A binder for this site on the DUF5753 domain-containing protein from Actinomadura had to cover several kinds of surface at once. A sheet mixed aromatic rings with small polar side chains, a neighbouring helix offered methionine and alanine, and a loop presented an aspartate among backbone groups. Covering nonpolar atoms sheds water favorably, but burying a polar group is costly unless it finds a new partner.

The target sequence was: MSAATKTATAKTCPAWCAGDHADSADYRHHQGRGITPTFGLYASISWSEPLTATARAMDAGPKVFFKVGDGSLSLTAQQATDLAEVMEELERDDAAGLLRDMVARIERAS

The starting binder was a nanobody: QVQLQESGGGLVQPGGSLRLSCAASGLAVGGSIIGWFRQAPGKEREFVAMIRWFSGSTDYADSVKGRFTISRDNGKNTVYLQMDSLKPEDTAVYYCAAIDYIVTDGGPIALDPSWGQGTQVTVSS

Predicted complex (target, then binder):
Amino acid sequence: MSAATKTATAKTCPAWCAGDHADSADYRHHQGRGITPTFGLYASISWSEPLTATARAMDAGPKVFFKVGDGSLSLTAQQATDLAEVMEELERDDAAGLLRDMVARIERAS
Amino acid sequence: QVQLQESGGGLVQPGGSLRLSCAASGLAVGGSIIGWFRQAPGKEREFVAMIRWFSGSTDYADSVKGRFTISRDNGKNTVYLQMDSLKPEDTAVYYCAAIDYIVTDGGPIALDPSWGQGTQVTVSS
Repeated sequence: MSAATKTATAKTCPAWCAGDHADSADYRHHQGRGITPTFGLYASISWSEPLTATARAMDAGPKVFFKVGDGSLSLTAQQATDLAEVMEELERDDAAGLLRDMVARIERAS
Repeated sequence: QVQLQESGGGLVQPGGSLRLSCAASGLAVGGSIIGWFRQAPGKEREFVAMIRWFSGSTDYADSVKGRFTISRDNGKNTVYLQMDSLKPEDTAVYYCAAIDYIVTDGGPIALDPSWGQGTQVTVSS
């Protein structure tokens, strides 16, 4: 039997995913809606879901894309958590809350 | 475009050592992961070891833990696999692979892995 299938099967689309996937040979790319809680802050989540054993072996997991002012960072969930702690120490509760919200969304979907 | 070239393979007796090199060019920014895979005749390609480029954190397949060490040269874009206490079961073509990321409007996404051409390791008496 041919294993060819024309139907994309989203085994687990994370709850934060906007549903618009761009697939490659090794990945299904999930991207979430960006969140802007106030001027100058933005975050979103992306995850390149590995579709092959080789991609799974080197999977980095979801990333938080975090913008503050003109700068941007691509963070793992752990890095976003660490940065949120720093932001709390700097009394930037707006940035910390955004980062922690992104991490919570990642953790709920895993 | 990431380009990878392996070297250092050869014939070695059981218990011997080899050091493989993977010269990488075209790696973009941080977040890159470089790893080693191997494929024995008639078997599927299997994971051996990986290193995250900037953090230096590593991971290993259980079958090679304690015998193989992956490392990088900060002054060159080169990753090494030190293979000690080699066994006949380690005989395979060893491939270097790299994952890099691009930043889109929706954030970073992974590119399909880039692969080197492979280097043969033969462990035989």

All structures and binding outcomes here were predicted by computation, and none came from an experiment. Residues are numbered sequentially along each chain, without an antibody numbering scheme.

At the start, the binder's Ile33 (CDR1), Met50 (CDR2) and Ile99 (CDR3) gathered around target Met58, while framework Phe37, Phe47 and Trp115 lay against the same helix. The rest of CDR3 stretched across the sheet to the target's loop. Each step made replacements in the incumbent, the best design up to that point.

The first step, Val103→Thr + Ala110→His + Asp112→Phe, ranked far lower than the starting design. No reliable pose emerged. In CDR3, Val103 had touched target Phe65, Ala110 had lain against target Tyr27, and Asp112 had hydrogen-bonded to target Ser24 and the backbone of Ala25 and Asp26. A phenyl ring cannot make those bonds, which may explain part of the loss.

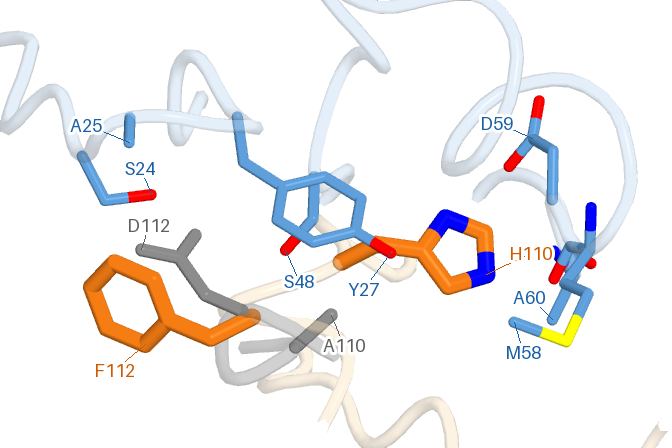
Asp112→Phe and Ala110→His overlaid on the earlier pose near target Ser24, Tyr27 and Ser48, with old side chains gray, new ones orange and target residues blue. Here and below, any dashes link polar atoms that lie close in one sampled model; some don't hold up in repeat predictions, and the text doesn't count them.

Ile99→Val + Ile109→Arg was predicted to bind better and became the incumbent. Both CDR3 positions kept their partners, Val99 against target Met58 and Arg109 against target His29. Binder Ile33 gained target Ala60, but Met50 left target Met58 and Thr104 lost its hydrogen bond to target Gln31. Arginine can rest its long stem on a ring while its charge stays in water, although this mixed exchange did not clearly explain the gain.

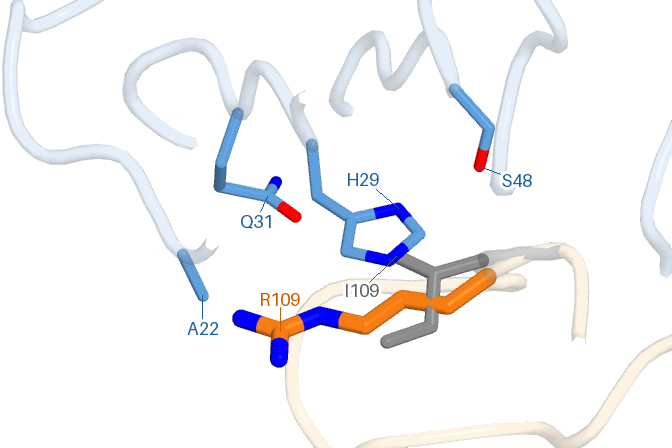
Ile109→Arg beside target Ala22, His29, Gln31 and Ser48.

With Ile34→Thr + Ala110→Pro + Asp112→Trp, the design ranked far lower. Its placement was uncertain. Ile34 in CDR1 had only grazed target Met58, so the CDR3 replacements were likelier causes. Ala110 had made a backbone hydrogen bond to target Ser48, and proline lacks an amide hydrogen and restricts the chain. Tryptophan also removed the carboxylate that had engaged the target's loop.

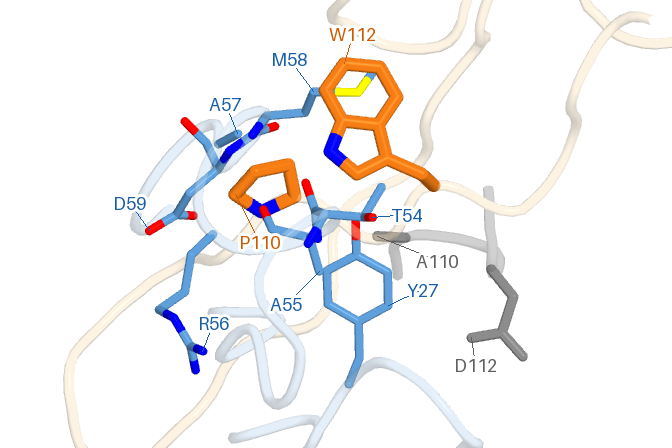
Asp112→Trp and Ala110→Pro overlaid on the earlier pose near target Tyr27, Thr54 and Met58.

Predicted binding was far worse for Arg52→Lys + Gly107→Phe + Ala110→Tyr. The model could not place this variant with confidence. Arg52 in CDR2 had barely reached target Asp59, and lysine preserved its charge. Gly107 and Ala110 had both lain near the target's sheet, where two added rings may have been hard to accommodate together.

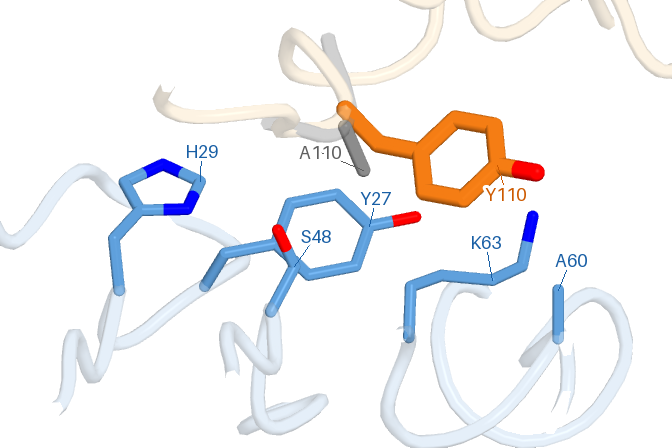
Ala110→Tyr among target Tyr27, His29, Ser48, Ala60 and Lys63.

The next step, Ile33→His + Ala110→Ser, ranked far lower. Ser110 kept alanine's contact with target Tyr27 and its backbone bond to Ser48. His33, however, only brushed target Met58 and Ala60, which isoleucine had covered, although binder Met50 returned to that methionine. A polar ring probably suited this greasy patch poorly, but a cost from the serine could not be excluded.

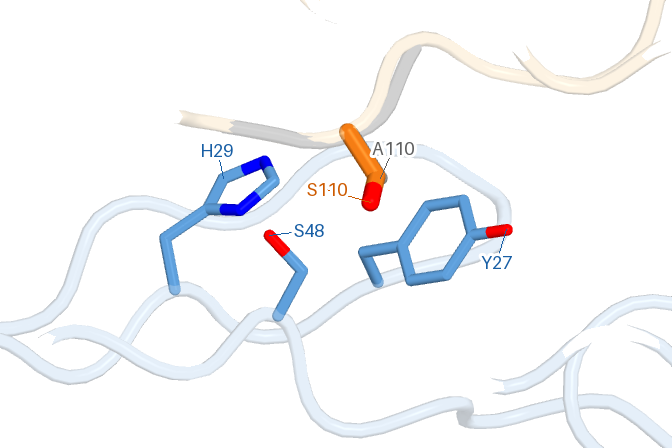
Ala110→Ser beside target Tyr27, His29 and Ser48.

Ala98→Tyr + Gly107→Ala, both in CDR3, was predicted to bind worse. Tyr98 made no lasting contact, whereas alanine had just reached target Met58. Ala107 settled against target Gln31, binder Asp105 gained a backbone bond to the same residue, and binder Tyr101 met target Ala60 and Lys63. These added contacts left the decline unexplained.

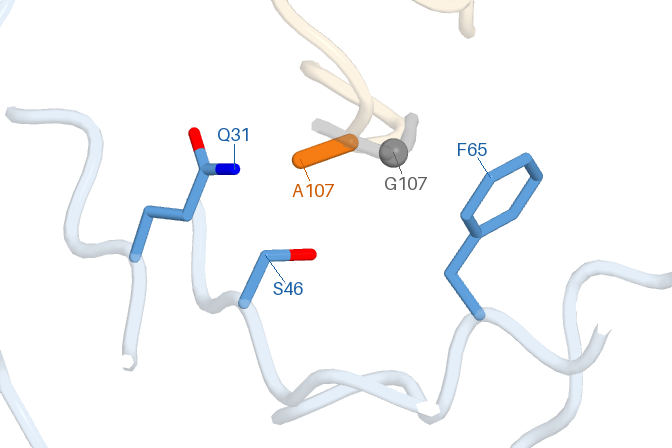
Gly107→Ala near target Gln31, Ser46 and Phe65.

Arg52→Val + Asp112→Glu ranked lower than the incumbent. Val52 lost arginine's faint contact with target Asp59. Glu112 still hydrogen-bonded to target Ser24 and the loop backbone, now including Ala25, and still brought a negative charge close to target Asp26. The longer side chain may have fitted less comfortably, but the contacts did not single out either replacement.

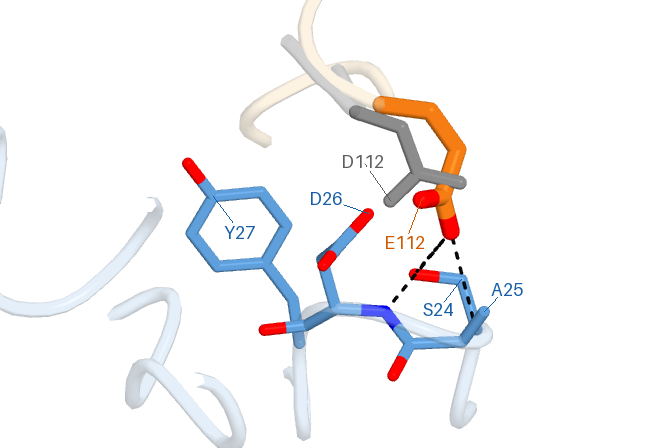
Asp112→Glu beside target Ser24, Ala25, Asp26 and Tyr27.

Gly31→Asp + Ile34→Val + Pro113→Leu ranked higher, and all three were carried forward. In CDR1, Asp31 barely reached target Lys63 and Val34 had no stable contact. In CDR3, Pro113 had touched target Asp26 and Thr54; leucine extended this to Tyr27 and Ala55 and added a backbone hydrogen bond to Asp26. A free amide and a larger nonpolar side chain plausibly suited this junction of loop and helix, though leucine was not tested alone. Binder Met50 also regained target Met58.

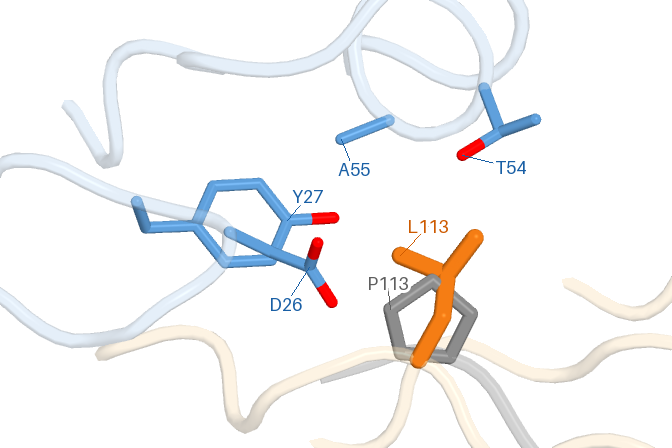
Pro113→Leu among target Asp26, Tyr27, Thr54 and Ala55.

Ala98→Val + Arg109→Gly was predicted to bind far worse. No dependable pose was found. Ala98 had been marginal to the interface, whereas Arg109 had covered target His29. Glycine removed that side chain and probably loosened the stretch of CDR3 that lay along the sheet.

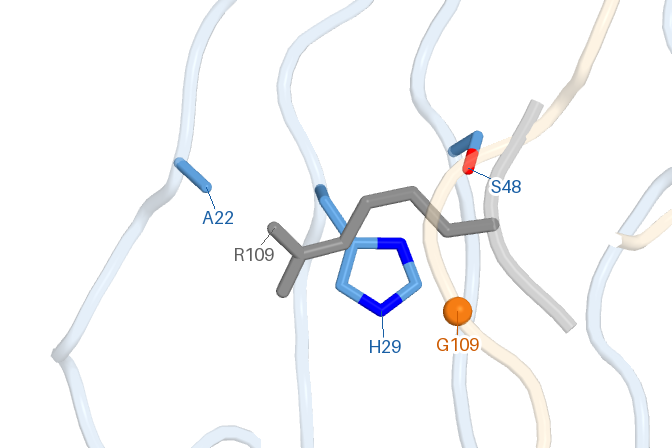
Arg109→Gly near target Ala22, His29 and Ser48.

The variant Asp31→Tyr + Asp105→Glu + Gly107→Tyr + Ala110→Tyr ranked far lower. Tyr31 only skimmed target Ser74 and Gln79, and Glu105 lost its light contacts. Tyr107 met target Gln31, while Tyr110 spread across target Tyr27, Ser48 and Ala60. Yet the binder lost backbone bonds from position 110 to target His29 and from Gly106 to target Gln31 and Ser44, and Pro108 left target Lys63. The rings appeared to gain surface at the expense of a close backbone fit.

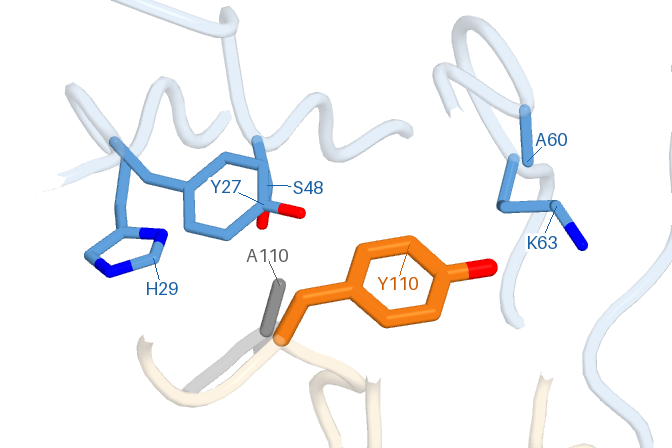
Ala110→Tyr with target Tyr27, His29, Ser48, Ala60 and Lys63.

For Ile33→Leu + Thr104→Ser + Gly106→Ser + Ala110→Tyr, predicted binding was worse. Leu33 still covered target Met58 and Ala60, Ser104 still grazed target Phe65, and Ser106 kept the backbone bonds to target Gln31 and Ser44. Tyr110 again touched more surface but lacked the bond to target His29. The survival of the bonds at 106 may explain why this loss was milder than the previous one.

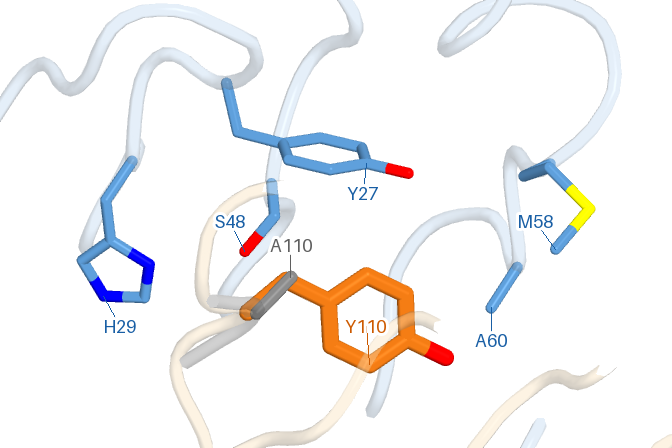
Ala110→Tyr near target Tyr27, His29, Ser48, Met58 and Ala60.

Thr104→Ile + Asp105→Gly + Gly107→Lys + Asp112→Leu ranked far lower. The complex could not be modelled reliably. The first three CDR3 positions had touched the sheet only lightly, though they could have shaped the binder's loop. Leucine resembles aspartate in outline but cannot hydrogen-bond through its side chain, so it probably left the target's Ser24 and nearby backbone without a partner.

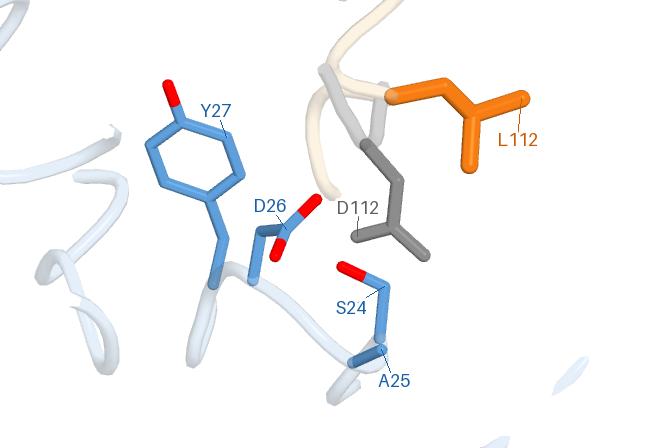
Asp112→Leu beside target Ser24, Ala25, Asp26 and Tyr27.

Far worse binding was predicted for Gly35→Trp + Ala110→Phe. No convincing pose remained. Gly35, at the end of CDR1, had barely touched target Met58, and tryptophan there might have crowded the helix or the nanobody itself. Phenylalanine added bulk where Ala110 had made backbone bonds to target His29 and Ser48. Either replacement could have disrupted the fit.

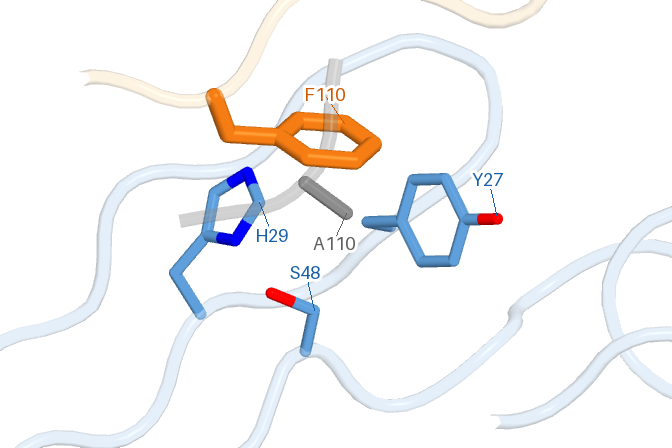
Ala110→Phe overlaid on the earlier pose near target Tyr27, His29 and Ser48.

Thr104→Gln + Asp105→Ala + Asp112→Gln ranked far lower. Its pose was too uncertain to interpret. Thr104 and Asp105 had only skirted target Phe65 and its surroundings, while Asp112 had been closely engaged with the target's loop. Glutamine can hydrogen-bond, but it is longer and neutral, so polarity alone may have been insufficient.

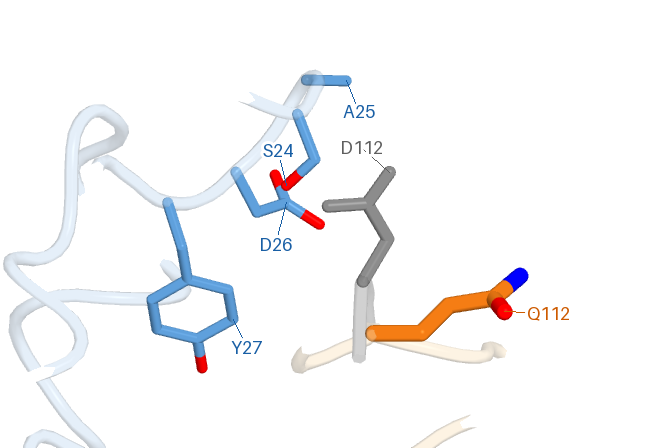
Asp112→Gln overlaid on the earlier pose near target Ser24, Ala25, Asp26 and Tyr27.

The combination Ala98→Asn + Asp105→Asn + Leu111→Arg + Asp112→Ile was predicted to bind far worse. It yielded no trustworthy pose. Ala98 and Asp105 had contributed little direct contact, and Leu111 had just brushed target Tyr27. Isoleucine at 112 could not reproduce aspartate's bonds to the target's loop, a likely liability among these CDR3 changes.

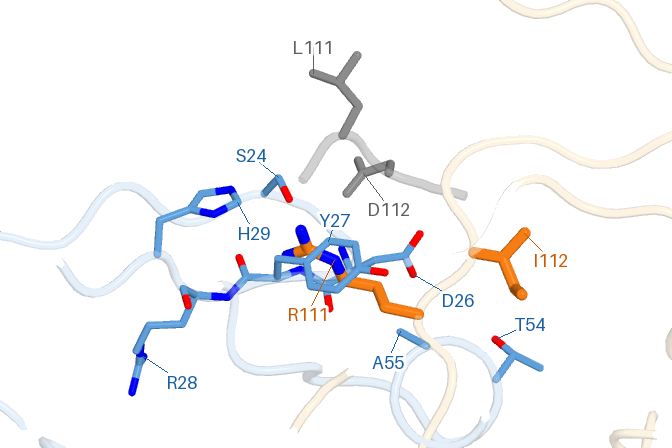
Asp112→Ile and Leu111→Arg overlaid on the earlier pose near target Ser24, Asp26, Tyr27 and His29.

Gly106→Asp + Arg109→His ranked lower. His109 stayed against target His29. Asp106 touched target Gln31, gained a hydrogen bond to Tyr42 and kept the backbone bond to Ser44, but lost the one to Gln31. Binder Pro108 lost its backbone bond to target Ser46 and its contact with Lys63, and binder Met50 left target Met58. Despite gains at binder Val99 and Leu111, CDR3 seemed less well seated on the sheet.

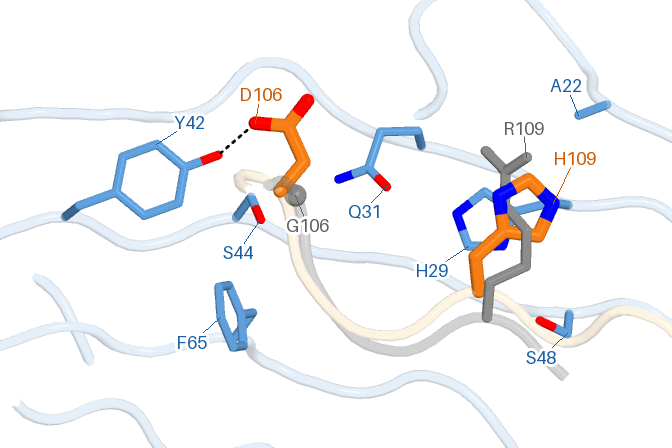
Gly106→Asp and Arg109→His near target His29, Gln31, Tyr42, Ser44 and Phe65.

Arg52→Met + Ala98→Arg + Thr104→Ile + Gly106→Asn was predicted to bind better and became the incumbent. Met52 and Ile104 barely reached target Ala60 and Gln31, respectively, and Arg98 made no persistent contact. Asn106 preserved glycine's backbone bonds to target Gln31 and Ser44 while adding contact with Tyr42 and Phe65. A neutral amide may have suited these rings, although the gain belonged to the whole set.

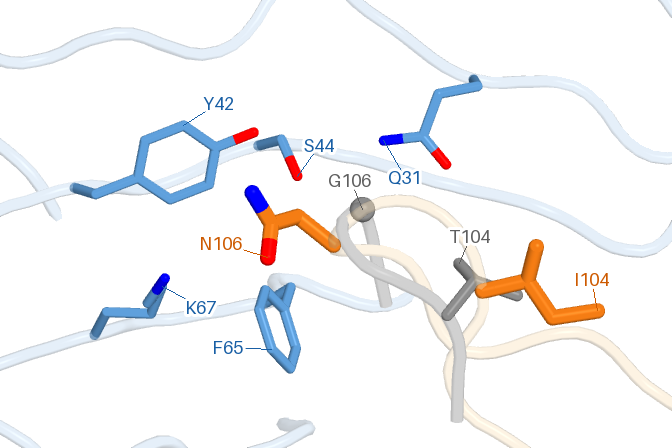
Gly106→Asn and Thr104→Ile near target Gln31, Tyr42, Ser44, Phe65 and Lys67.

Val34→Met + Val103→Tyr + Asp112→Asn ranked far lower. Met34 remained peripheral. Tyr103 only grazed target Phe65, which valine had covered, and binder Pro108 also lost that ring, despite new contacts at binder Asp105 and Asn106. Asn112 kept the hydrogen bonds to the target's loop and removed the like charge near Asp26, but no longer lay against Ala25. Poorer coverage of target Phe65 and loss of the carboxylate were both possible causes.

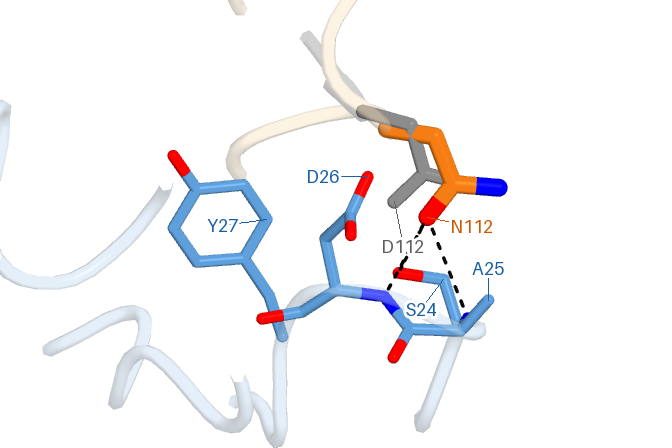
Asp112→Asn beside target Ser24, Ala25, Asp26 and Tyr27.

Val34→Ile + Ile102→Val + Asp105→Gly + Leu113→Pro was predicted to bind far worse. No pose could be assigned with confidence. The first three positions had made little or no target contact. Restoring proline removed the amide hydrogen available to target Asp26 and the side chain that had reached target Tyr27 and Ala55. This supported a role for leucine without isolating it, since the starting design had held a pose with proline.

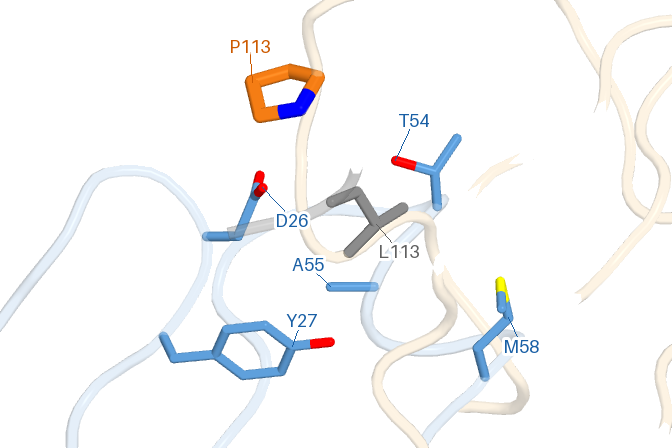
Leu113→Pro overlaid on the earlier pose near target Asp26, Tyr27, Thr54 and Ala55.

The best design overall carried Gly31→Asp + Ile34→Val + Arg52→Met + Ala98→Arg + Ile99→Val + Thr104→Ile + Gly106→Asn + Ile109→Arg + Pro113→Leu. It ranked far higher than the start, and its interface was predicted with confidence.

Its sequence was: QVQLQESGGGLVQPGGSLRLSCAASGLAVGDSIVGWFRQAPGKEREFVAMIMWFSGSTDYADSVKGRFTISRDNGKNTVYLQMDSLKPEDTAVYYCARVDYIVIDNGPRALDLSWGQGTQVTVSS

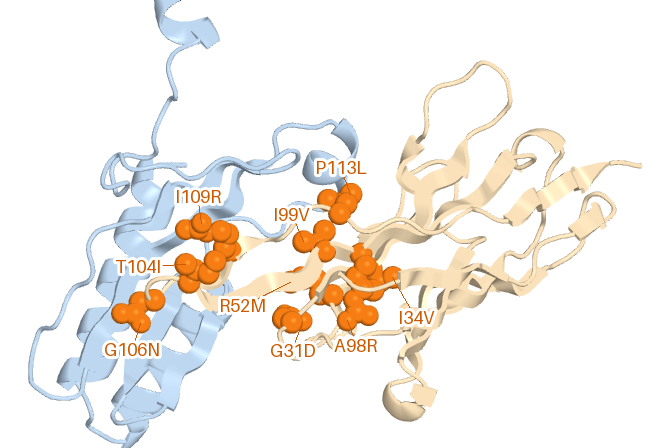
The final complex, with the target pale blue, the binder pale orange and the side chains that differ from the start shown as orange spheres.

On the target's helix, the predictions favored nonpolar cover from binder Ile33, Phe37, Phe47, Met50, Val99 and Trp115, centred on target Met58, Ala57 and Thr54. On the sheet, they favored a close CDR3 backbone, with Asn106, Pro108 and Ala110 bonded to target Gln31, Ser44, Ser46 and Ser48. Compact Val103 covered target Phe65, and long-stemmed Arg109 covered target His29. At the target's loop, they favored the short carboxylate of binder Asp112, despite the nearby like charge, followed by Leu113 with its free amide and nonpolar reach.

Every variant that replaced binder Ala110 or Asp112 ranked lower, though always in company with other replacements. With that caveat, the predictions argued against changing either, and against bulk at binder positions 35, 103 and 107, a polar ring at 33, glycine at 109 and proline at 113. Added contact was most promising when it left the backbone hydrogen bonds intact.